A nanobody against an ACB domain-containing protein from Flavobacteriia

The surface that this nanobody covers on its target, an ACB domain-containing protein from Flavobacteriia, is built mostly from helices. They present a patch of aliphatic, methionine and aromatic side chains, bordered by basic residues and by an acidic helix end that runs into a loop. All structures and outcomes here are predictions, obtained by scoring computer models of the interface, and none is a measurement.

The target sequence, which may be one domain of the protein, is: MSDDSLLKERFNKAVKLALEMDTLPPDIMLEFYAYYKQATKGDDFSFNANQEQDLRSSFKYNAWMQLRGISPKKAQKEYIKLVEKYTNQKIS

The starting nanobody is: EVQLVESGGGLVQPGGSLRLSCAASGFLHIGYDGIGWVRRAPGKGEELVARIRSFFSLTSYADSVKGRFTISADISKNTAYLQMNSLRVEDTAVYYCAKLSGSGSGSGTRFLYWGQGTLVTVSS

Folding the sequences together gives this model.
């Protein structure tokens, strides 16, 4: 099967681990969020104006924005690396 | 002290709907931590039906409930919800809210900080 299919499978496994892993320091949590958003939404930086001045929302948006231009596929690979690093697990 | 309190269970007819709530307190942060809904039917083991980690924008569901149940969170209330639609008799169980923890070894999901449970009975 294609490399894209294998990558999607590995990405889905990484997401499952991220749901279950221990809570990490906020800057690391932001990194996970940003790569996940870039992996699934790309450069679709929608801003929901209904949210008021939530500093966490601003940090999340800014972290994602800094990944502008990274392809969703590359972001999937980076997300997998992050999950492997912070869970000490290999995703094959 | 960390606490999880479930509510919203009850008696409902097949095809009906219920919304369960899981209020968290203490160090538990509903948006940061992984939160799951687990159910236990009489004579059966535990089944993890839904998971959420809002900070990461992640959710996951068991095949038995996909398309019928929706997990969500209201961070301002530190509360997670399980919207249960198209209920079936086999959904009858005590539903528990729990903090998820991947301890890093083995393949199973670990659960920390359980609530007392809320009974859902689906019967005609």
């Amino acid at each position: 099967m294609s490399d894209d299919s294998l990558l999607k499978e590995r990405f889905n496994k990484a997401v499952k681990l991220a749901l279950e892993m221990d809570t990490l320091p906020p800057d690391i949590m932001l990194e996970f969020y940003a790569y996940y958003k870039q992996a699934t939404k790309g450069d679709d930086f929608s801003f929901n104006a209904n949210q008021e001045q939530d500093l966490r929302s601003s940090f999340k948006y800014n972290a994602w924005m800094q990944l502008r231009g990274i392809s969703p596929k590359k972001a999937q690979k980076e997300y997998i690396k992050l999950v492997e690093k912070y869970t000490n697990q290999k995703i094959s | 002290e960390v606490q999880l309190v479930e509510s919203g269970g009850g008696l409902v007819q097949p095809g009906g709907s219920l919304r369960l709530s899981c209020a968290a307190s203490g160090f538990l942060h509903i948006g940061y931590d992984g939160i799951g809904w687990v159910r236990r039917a009489p004579g059966k083991g535990e089944e993890l039906v839904a998971r959420i980690r809002s900070f990461f924008s992640l959710t996951s569901y068991a095949d038995s409930v996909k398309g019928r149940f929706t997990i969500s969170a209201d961070i301002s209330k530190n509360t997670a919800y399980l919207q249960m639609n198209s209920l079936r008799v086999e959904d009858t169980a005590v539903y528990y809210c729990a903090k998820l923890s991947g301890s890093g070894s083995g393949s199973g999901t670990r659960f920390l900080y359980w609530g007392q449970g809320t009974l859902v009975t689906v019967s005609s």

Residues are numbered sequentially along each chain, without an antibody numbering scheme. At the start, the binder's CDR2 lays F55, F56 and L58 on the hydrophobic patch, CDR1 meets target T23, M29 and R56, and CDR3 holds target E20. Each step makes one mutation in the incumbent, the best binder design so far, and is ranked against it.

The first step is L58F, in CDR2, where the leucine rests against target V15, A18, L19 and Y36. The variant scores below the incumbent and is set aside. It cannot be placed reliably on the target, so its contacts are unknown, but a rigid aromatic ring may be too bulky for the space that leucine fills.

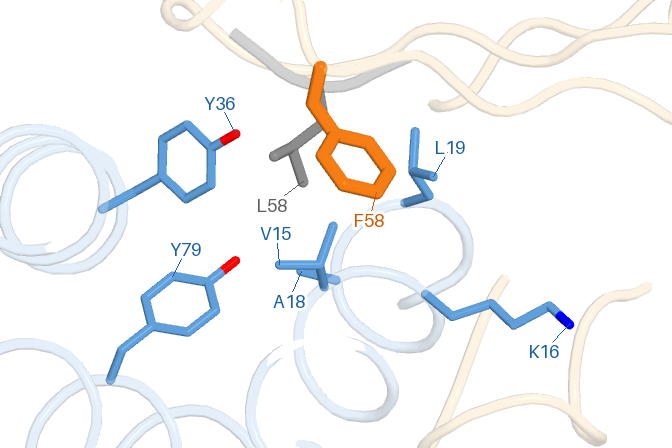
L58F is overlaid on the incumbent's pose near target V15, A18, L19 and Y36, with the old side chain gray, the new one orange and target residues blue. Each close-up shows one of several predicted models, with close polar atoms joined by dashes; the discussion ignores those that don't recur across predictions.

Step 2, Y32P, replaces a CDR1 tyrosine that lies against target M29 and R56. The modelled interface deteriorates, and no dependable pose emerges. Proline removes the aromatic surface and restricts the loop backbone, and either effect could be responsible.

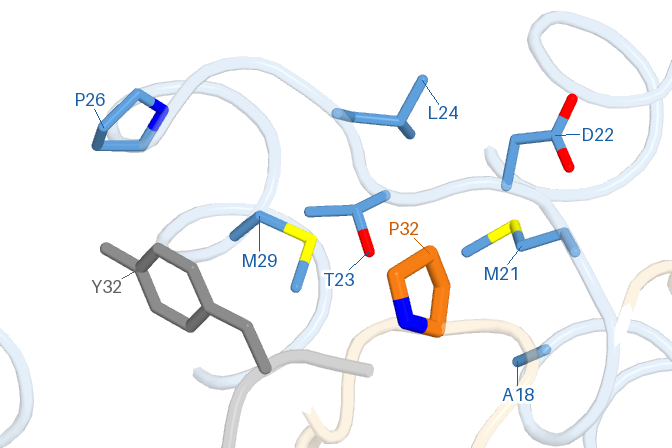
Y32P is laid onto the incumbent's pose beside target T23, P26 and M29.

In step 3, R51D changes a CDR2 arginine that touches target L19 and forms a salt bridge with target E20. This design scores below the incumbent, and its position on the target is uncertain. The likely cause is charge reversal, which puts a short acidic side chain near a glutamate that previously had a positive partner.

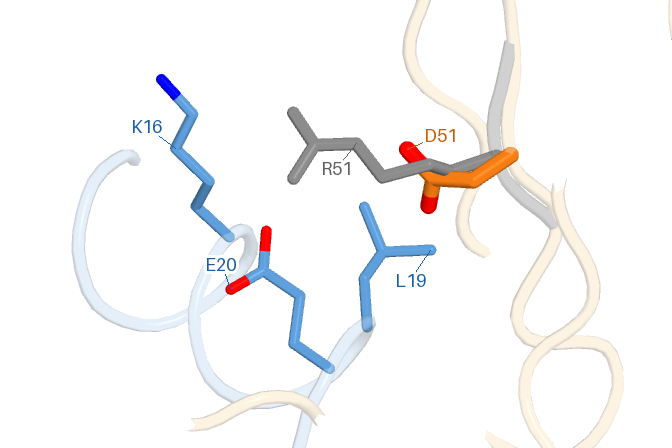
R51D is superposed on the incumbent's pose, with target K16, L19 and E20.

Step 4 makes R53M, also in CDR2. The arginine hydrogen-bonds to target T23 and to the backbone of target A18 and M21, while leaning on L19 and M21. The modelled interface deteriorates, leaving no trustworthy pose. Methionine keeps a long, flexible chain but donates no side-chain hydrogen bonds, which suggests that the arginine's polar head matters.

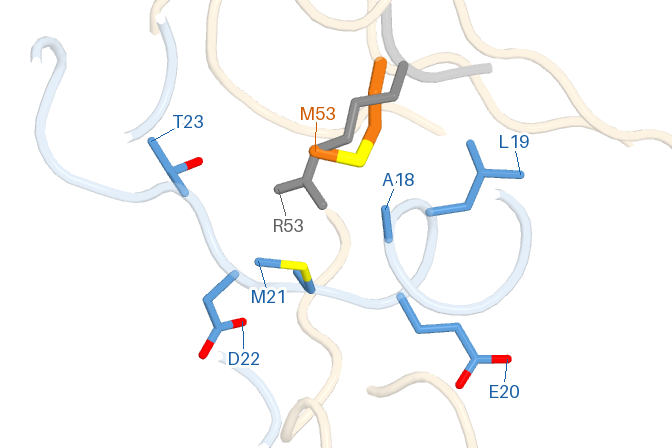
R53M is shown with the target stretch from A18 to T23.

Step 5 moves to CDR3 with S101W, at a serine that only grazes target E20 and D22. The variant scores below the incumbent, and the model does not settle on a placement. Such light contacts explain little, although tryptophan may be hard to accommodate beside this polar edge of the target.

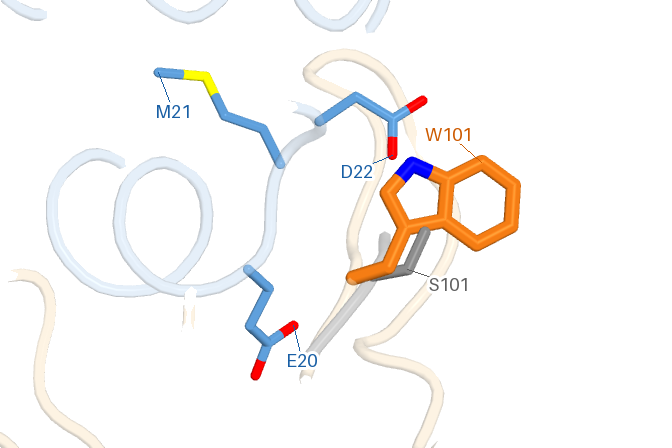
S101W is overlaid on the incumbent's pose next to target E20, M21 and D22.

In step 6, Y32F removes the hydroxyl from the CDR1 ring that meets target M29 and R56. The modelled interface deteriorates, and the pose is again unreliable. An aromatic ring alone seems insufficient here, but the tyrosine shows no hydrogen bond to the target that would explain the difference.

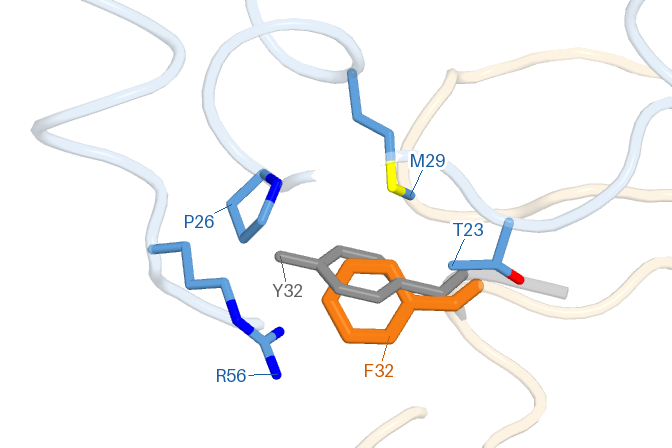
Y32F appears among target T23, P26, M29 and R56.

Step 7, G102L, adds a side chain to a CDR3 glycine whose contact is a main-chain hydrogen bond with the backbone of target E20. The variant scores far above the starting design and becomes the incumbent. L102 keeps that bond and nestles against target L17, E20, M21 and T87. Nearby, binder L100 now touches target E20 and binder S101 gains a backbone-to-backbone bond with it, while binder R53 loses its packing against target L19. The leucine probably covers nonpolar surface that glycine leaves bare, and may steady the loop as it does so.

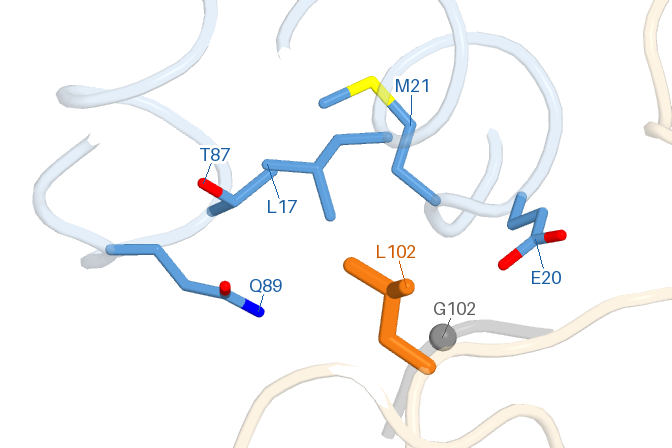
G102L is shown with target L17, E20, M21, T87 and Q89.

With L102 carried forward, step 8 tries T109Y. This CDR3 threonine both touches and hydrogen-bonds to target E20. The result scores below the incumbent. The tyrosine makes no lasting contact with the target, presumably because its hydroxyl sits too far from the backbone to take over the threonine's bond.

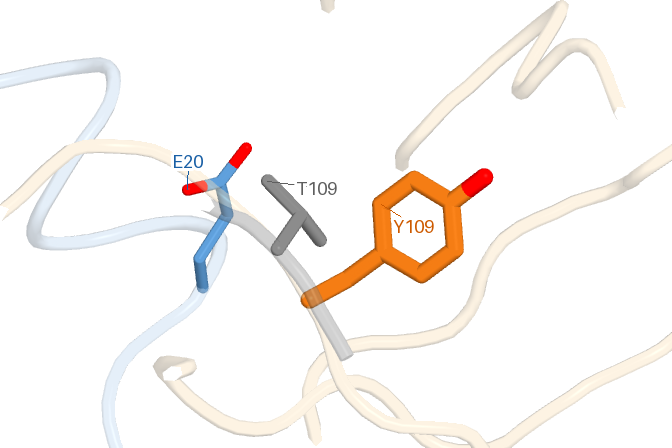
T109Y is drawn beside target E20.

Step 9, L102E, puts a glutamate in place of the CDR3 leucine that contacts target L17, E20, M21 and T87. The modelled interface deteriorates sharply, and no reliable pose is found. A carboxylate would be poorly solvated against leucine and methionine and could repel target E20. The benefit of L102 therefore seems to depend on its nonpolar character as well as its size.

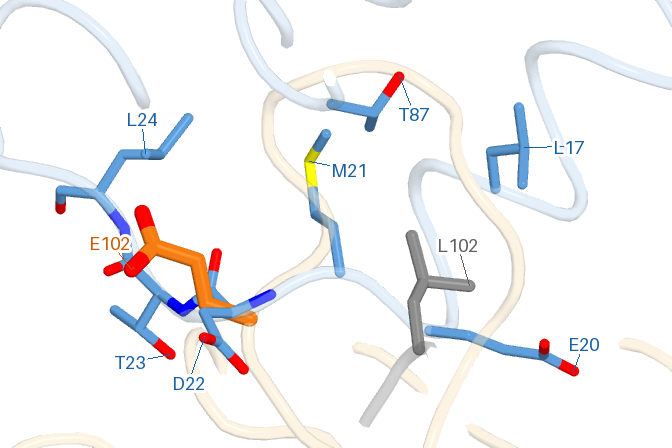
L102E is laid onto the incumbent's pose near target L17, E20, M21 and T87.

In step 10, L58D replaces the CDR2 leucine seated among target V15, A18, L19 and Y36. The variant scores far below the incumbent and cannot be positioned with confidence. Aspartate is shorter and charged, so it would probably give up hydrophobic contact while paying to shed its water.

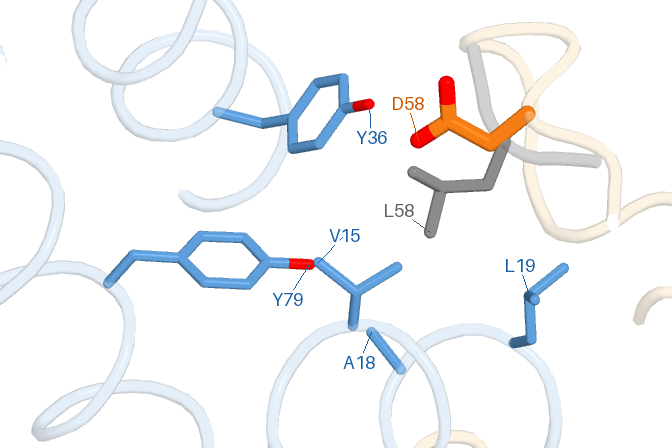
L58D is superposed on the incumbent's pose among target V15, A18, L19, Y36 and Y79.

Step 11 is S57T, which adds a methyl group to a CDR2 serine in only marginal contact with target Y33, Y36 and E52. The modelled interface deteriorates greatly, with no well-defined pose. The serine's contacts do not account for so large a loss. One possibility is that branching next to the backbone disturbs the turn carrying binder F55, F56 and L58.

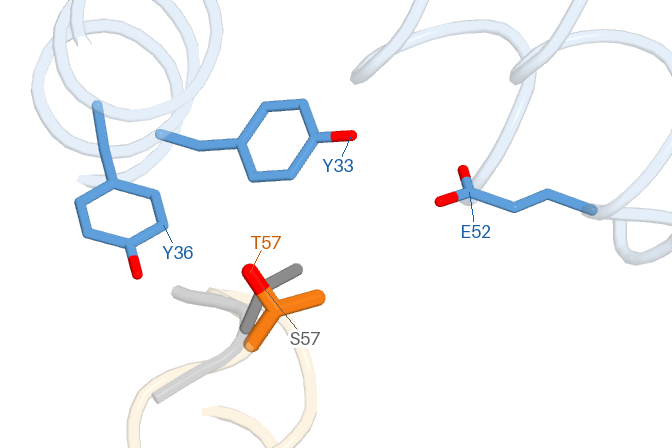
S57T is shown with target Y33, Y36 and E52.

Step 12, F56E, changes the neighbouring CDR2 phenylalanine, whose ring presses against target A18, M29 and F32. This variant scores far below the incumbent. The glutamate merely brushes target M29, F32, Y33 and Y36. Binder Y32 loses contact with target T23, binder R53 loses its hydrogen bond to the same residue, and binder L58 parts from target V15, although R53 regains its packing against target L19. The ring appears to be a hydrophobic anchor that also helps to position other side chains.

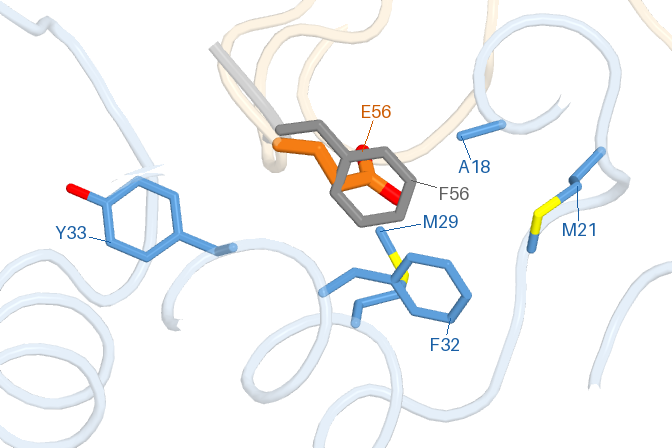
F56E appears with target A18, M21, M29, F32 and Y33.

Step 13 makes Y32H in CDR1, where the incumbent's tyrosine touches target T23, M29 and R56. The modelled interface deteriorates markedly, and the placement is uncertain. Histidine's smaller, more polar ring may cover this site less well. Since proline and phenylalanine also fall short, the preference seems to be for tyrosine's particular combination of ring, reach and hydroxyl.

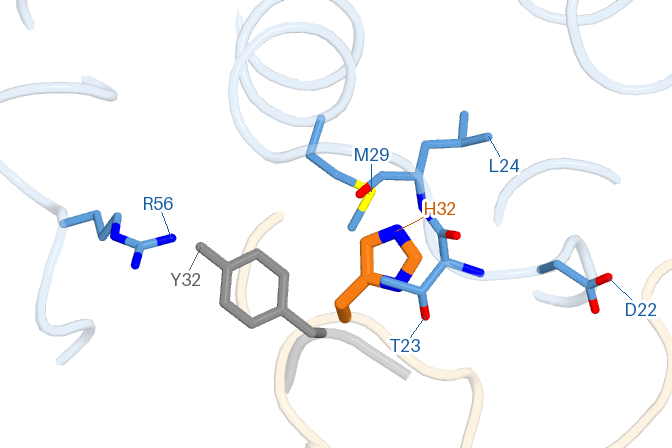
Y32H is overlaid on the incumbent's pose near target T23, M29 and R56.

In step 14, L58I substitutes an isomer for the CDR2 leucine that meets target V15, A18, L19 and Y36. The design scores far below the incumbent and yields no dependable pose. Size and hydrophobicity hardly change, so shape is the likely cause. Isoleucine branches closer to the backbone, which could spoil either the fit or the local conformation.

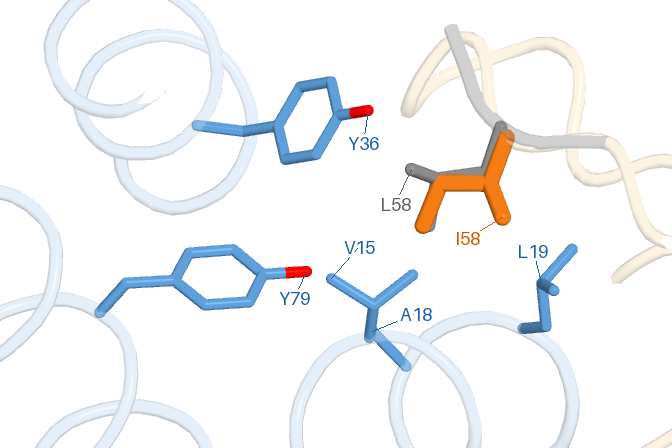
L58I is laid onto the incumbent's pose with target V15, A18, L19, Y36 and Y79.

Step 15, D33Y, replaces a CDR1 aspartate that hydrogen-bonds to target T23. The variant scores about level with the incumbent and is not kept. The new tyrosine rests against T23 in place of bonding to it. Binder R53 gains packing against target L19, and binder S57 against target Y33. In exchange, target T23 loses its contacts with binder Y32 and R53, and binder S101 loses its backbone bond to target E20. The gains and losses plausibly cancel.

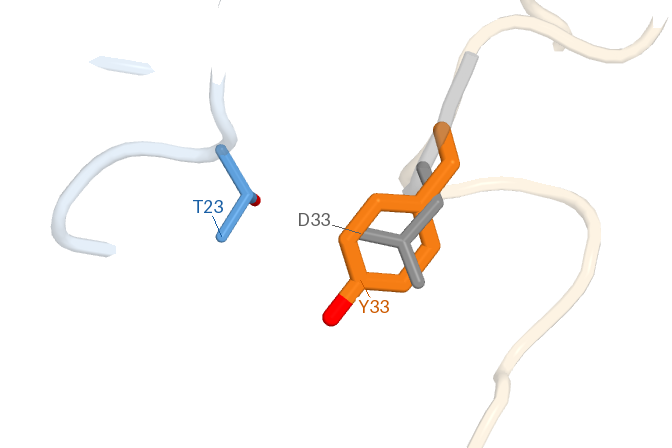
D33Y is drawn beside target T23.

Step 16 is G34S, at a CDR1 glycine that scarcely reaches target L19. The score is essentially unchanged, and the incumbent stays. The serine hydrogen-bonds to the backbone of L19, and binder F56 picks up target M21. However, binder Y32 slips from target T23 and M29, and binder L100 from target E20. The added hydrogen bond seems to be offset by lost packing.

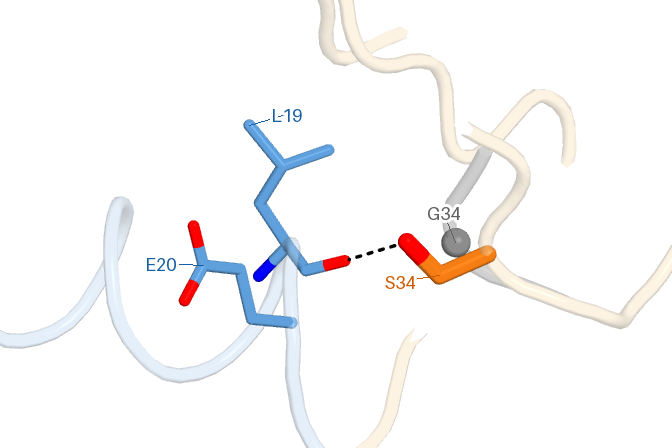
G34S is shown with target L19 and E20.

In step 17, L58G removes the CDR2 side chain that lies on target V15, A18, L19 and Y36. The modelled interface deteriorates severely, and the binder has no reliable placement. Glycine would leave the patch uncovered and loosen the backbone. Taken with the phenylalanine, aspartate and isoleucine variants, this points to a site closely matched to leucine.

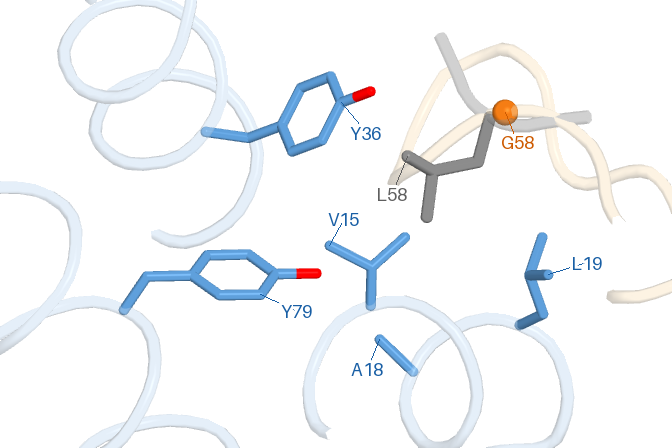
L58G appears among target V15, A18, L19, Y36 and Y79.

Step 18, H29D, alters a CDR1 histidine that has no persistent contact with the target. The variant scores above the incumbent and replaces it. The aspartate has no steady partner in this model either, but binder Y32 shifts from target T23 to P26, and binder R53 both packs against target L19 and hydrogen-bonds to its backbone. Direct contacts do not explain the gain, which may come from a small adjustment of the loop or from longer-range attraction to the target's basic residues.

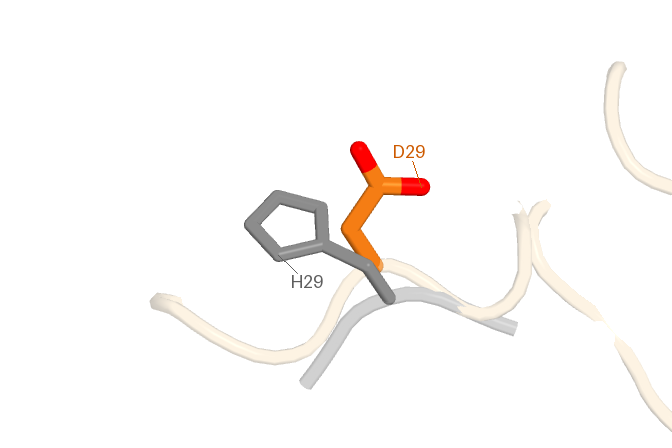
H29D is shown alone, with no target residue close enough to be drawn.

Step 19 introduces S57E into the design carrying D29 and L102. In that incumbent, the CDR2 serine makes no sustained contact with the target. The modelled interface improves, and the mutation is kept. E57 lies against target Y33, hydrogen-bonds to it, and forms salt bridges with target K37 and K60. Glutamate probably has the length to bring a complementary charge to these lysines and, unlike threonine, it does not branch beside the backbone.

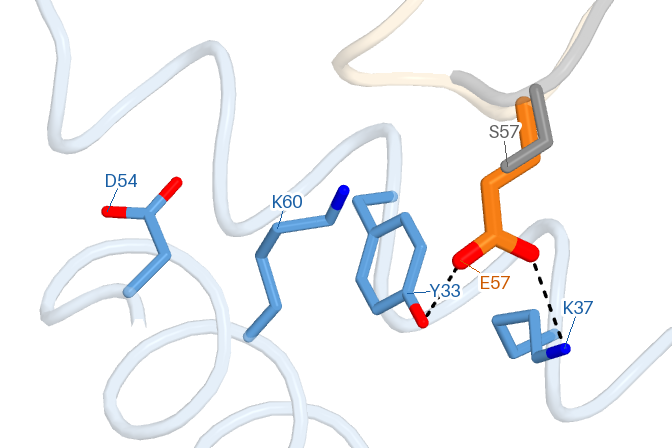
S57E is shown with target Y33, K37, D54 and K60.

The best design of the series is H29D/S57E/G102L, which scores far above the start and has a confidently predicted interface. In this model, binder D29 forms a salt bridge with target R56, consistent with an electrostatic role, although that contact is not established when the mutation first enters.

Its sequence is: EVQLVESGGGLVQPGGSLRLSCAASGFLDIGYDGIGWVRRAPGKGEELVARIRSFFELTSYADSVKGRFTISADISKNTAYLQMNSLRVEDTAVYYCAKLSLSGSGSGTRFLYWGQGTLVTVSS

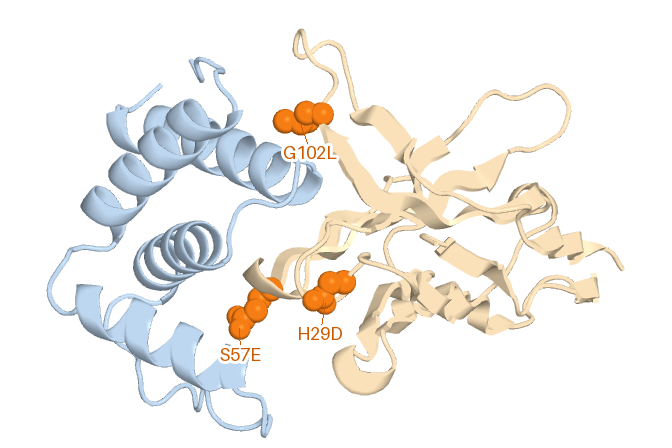
The whole final complex is shown with the target pale blue, the binder pale orange and the side chains from H29D/S57E/G102L as orange spheres.

The predictions favor a binder that covers this target's nonpolar surface with closely fitting hydrophobic side chains. In CDR2, these are F56 against target A18, M29 and F32, and L58 against target V15, L19 and Y36. Binder F55 also lies across target M29, L30 and Y33, though no step tests it. In CDR3, leucine is favored at position 102, against target L17, M21 and T87. In CDR1, tyrosine is favored at position 32, against target P26, M29 and R56.

Around that core, the models favor matched polar partners. Target E20 takes a salt bridge from binder R51 and hydrogen bonds from binder T109 and the CDR3 backbone, while binder R53 bonds to the neighbouring target backbone. Acidic side chains suit binder positions 57 and 29, which face target K37, K60 and R56. Binder positions 33 and 34 each tolerate the one substitution tried, without gain.

The changes predicted to weaken binding, and so to be avoided, are acids at the binder's hydrophobic positions 56, 58 and 102, charge reversal at 51, loss of the arginine head at 53, and large aromatics at 101 and 109. Even the conservative mutations Y32F, S57T and L58I score poorly, so this surface appears to select for the shape of a side chain as well as its chemical class.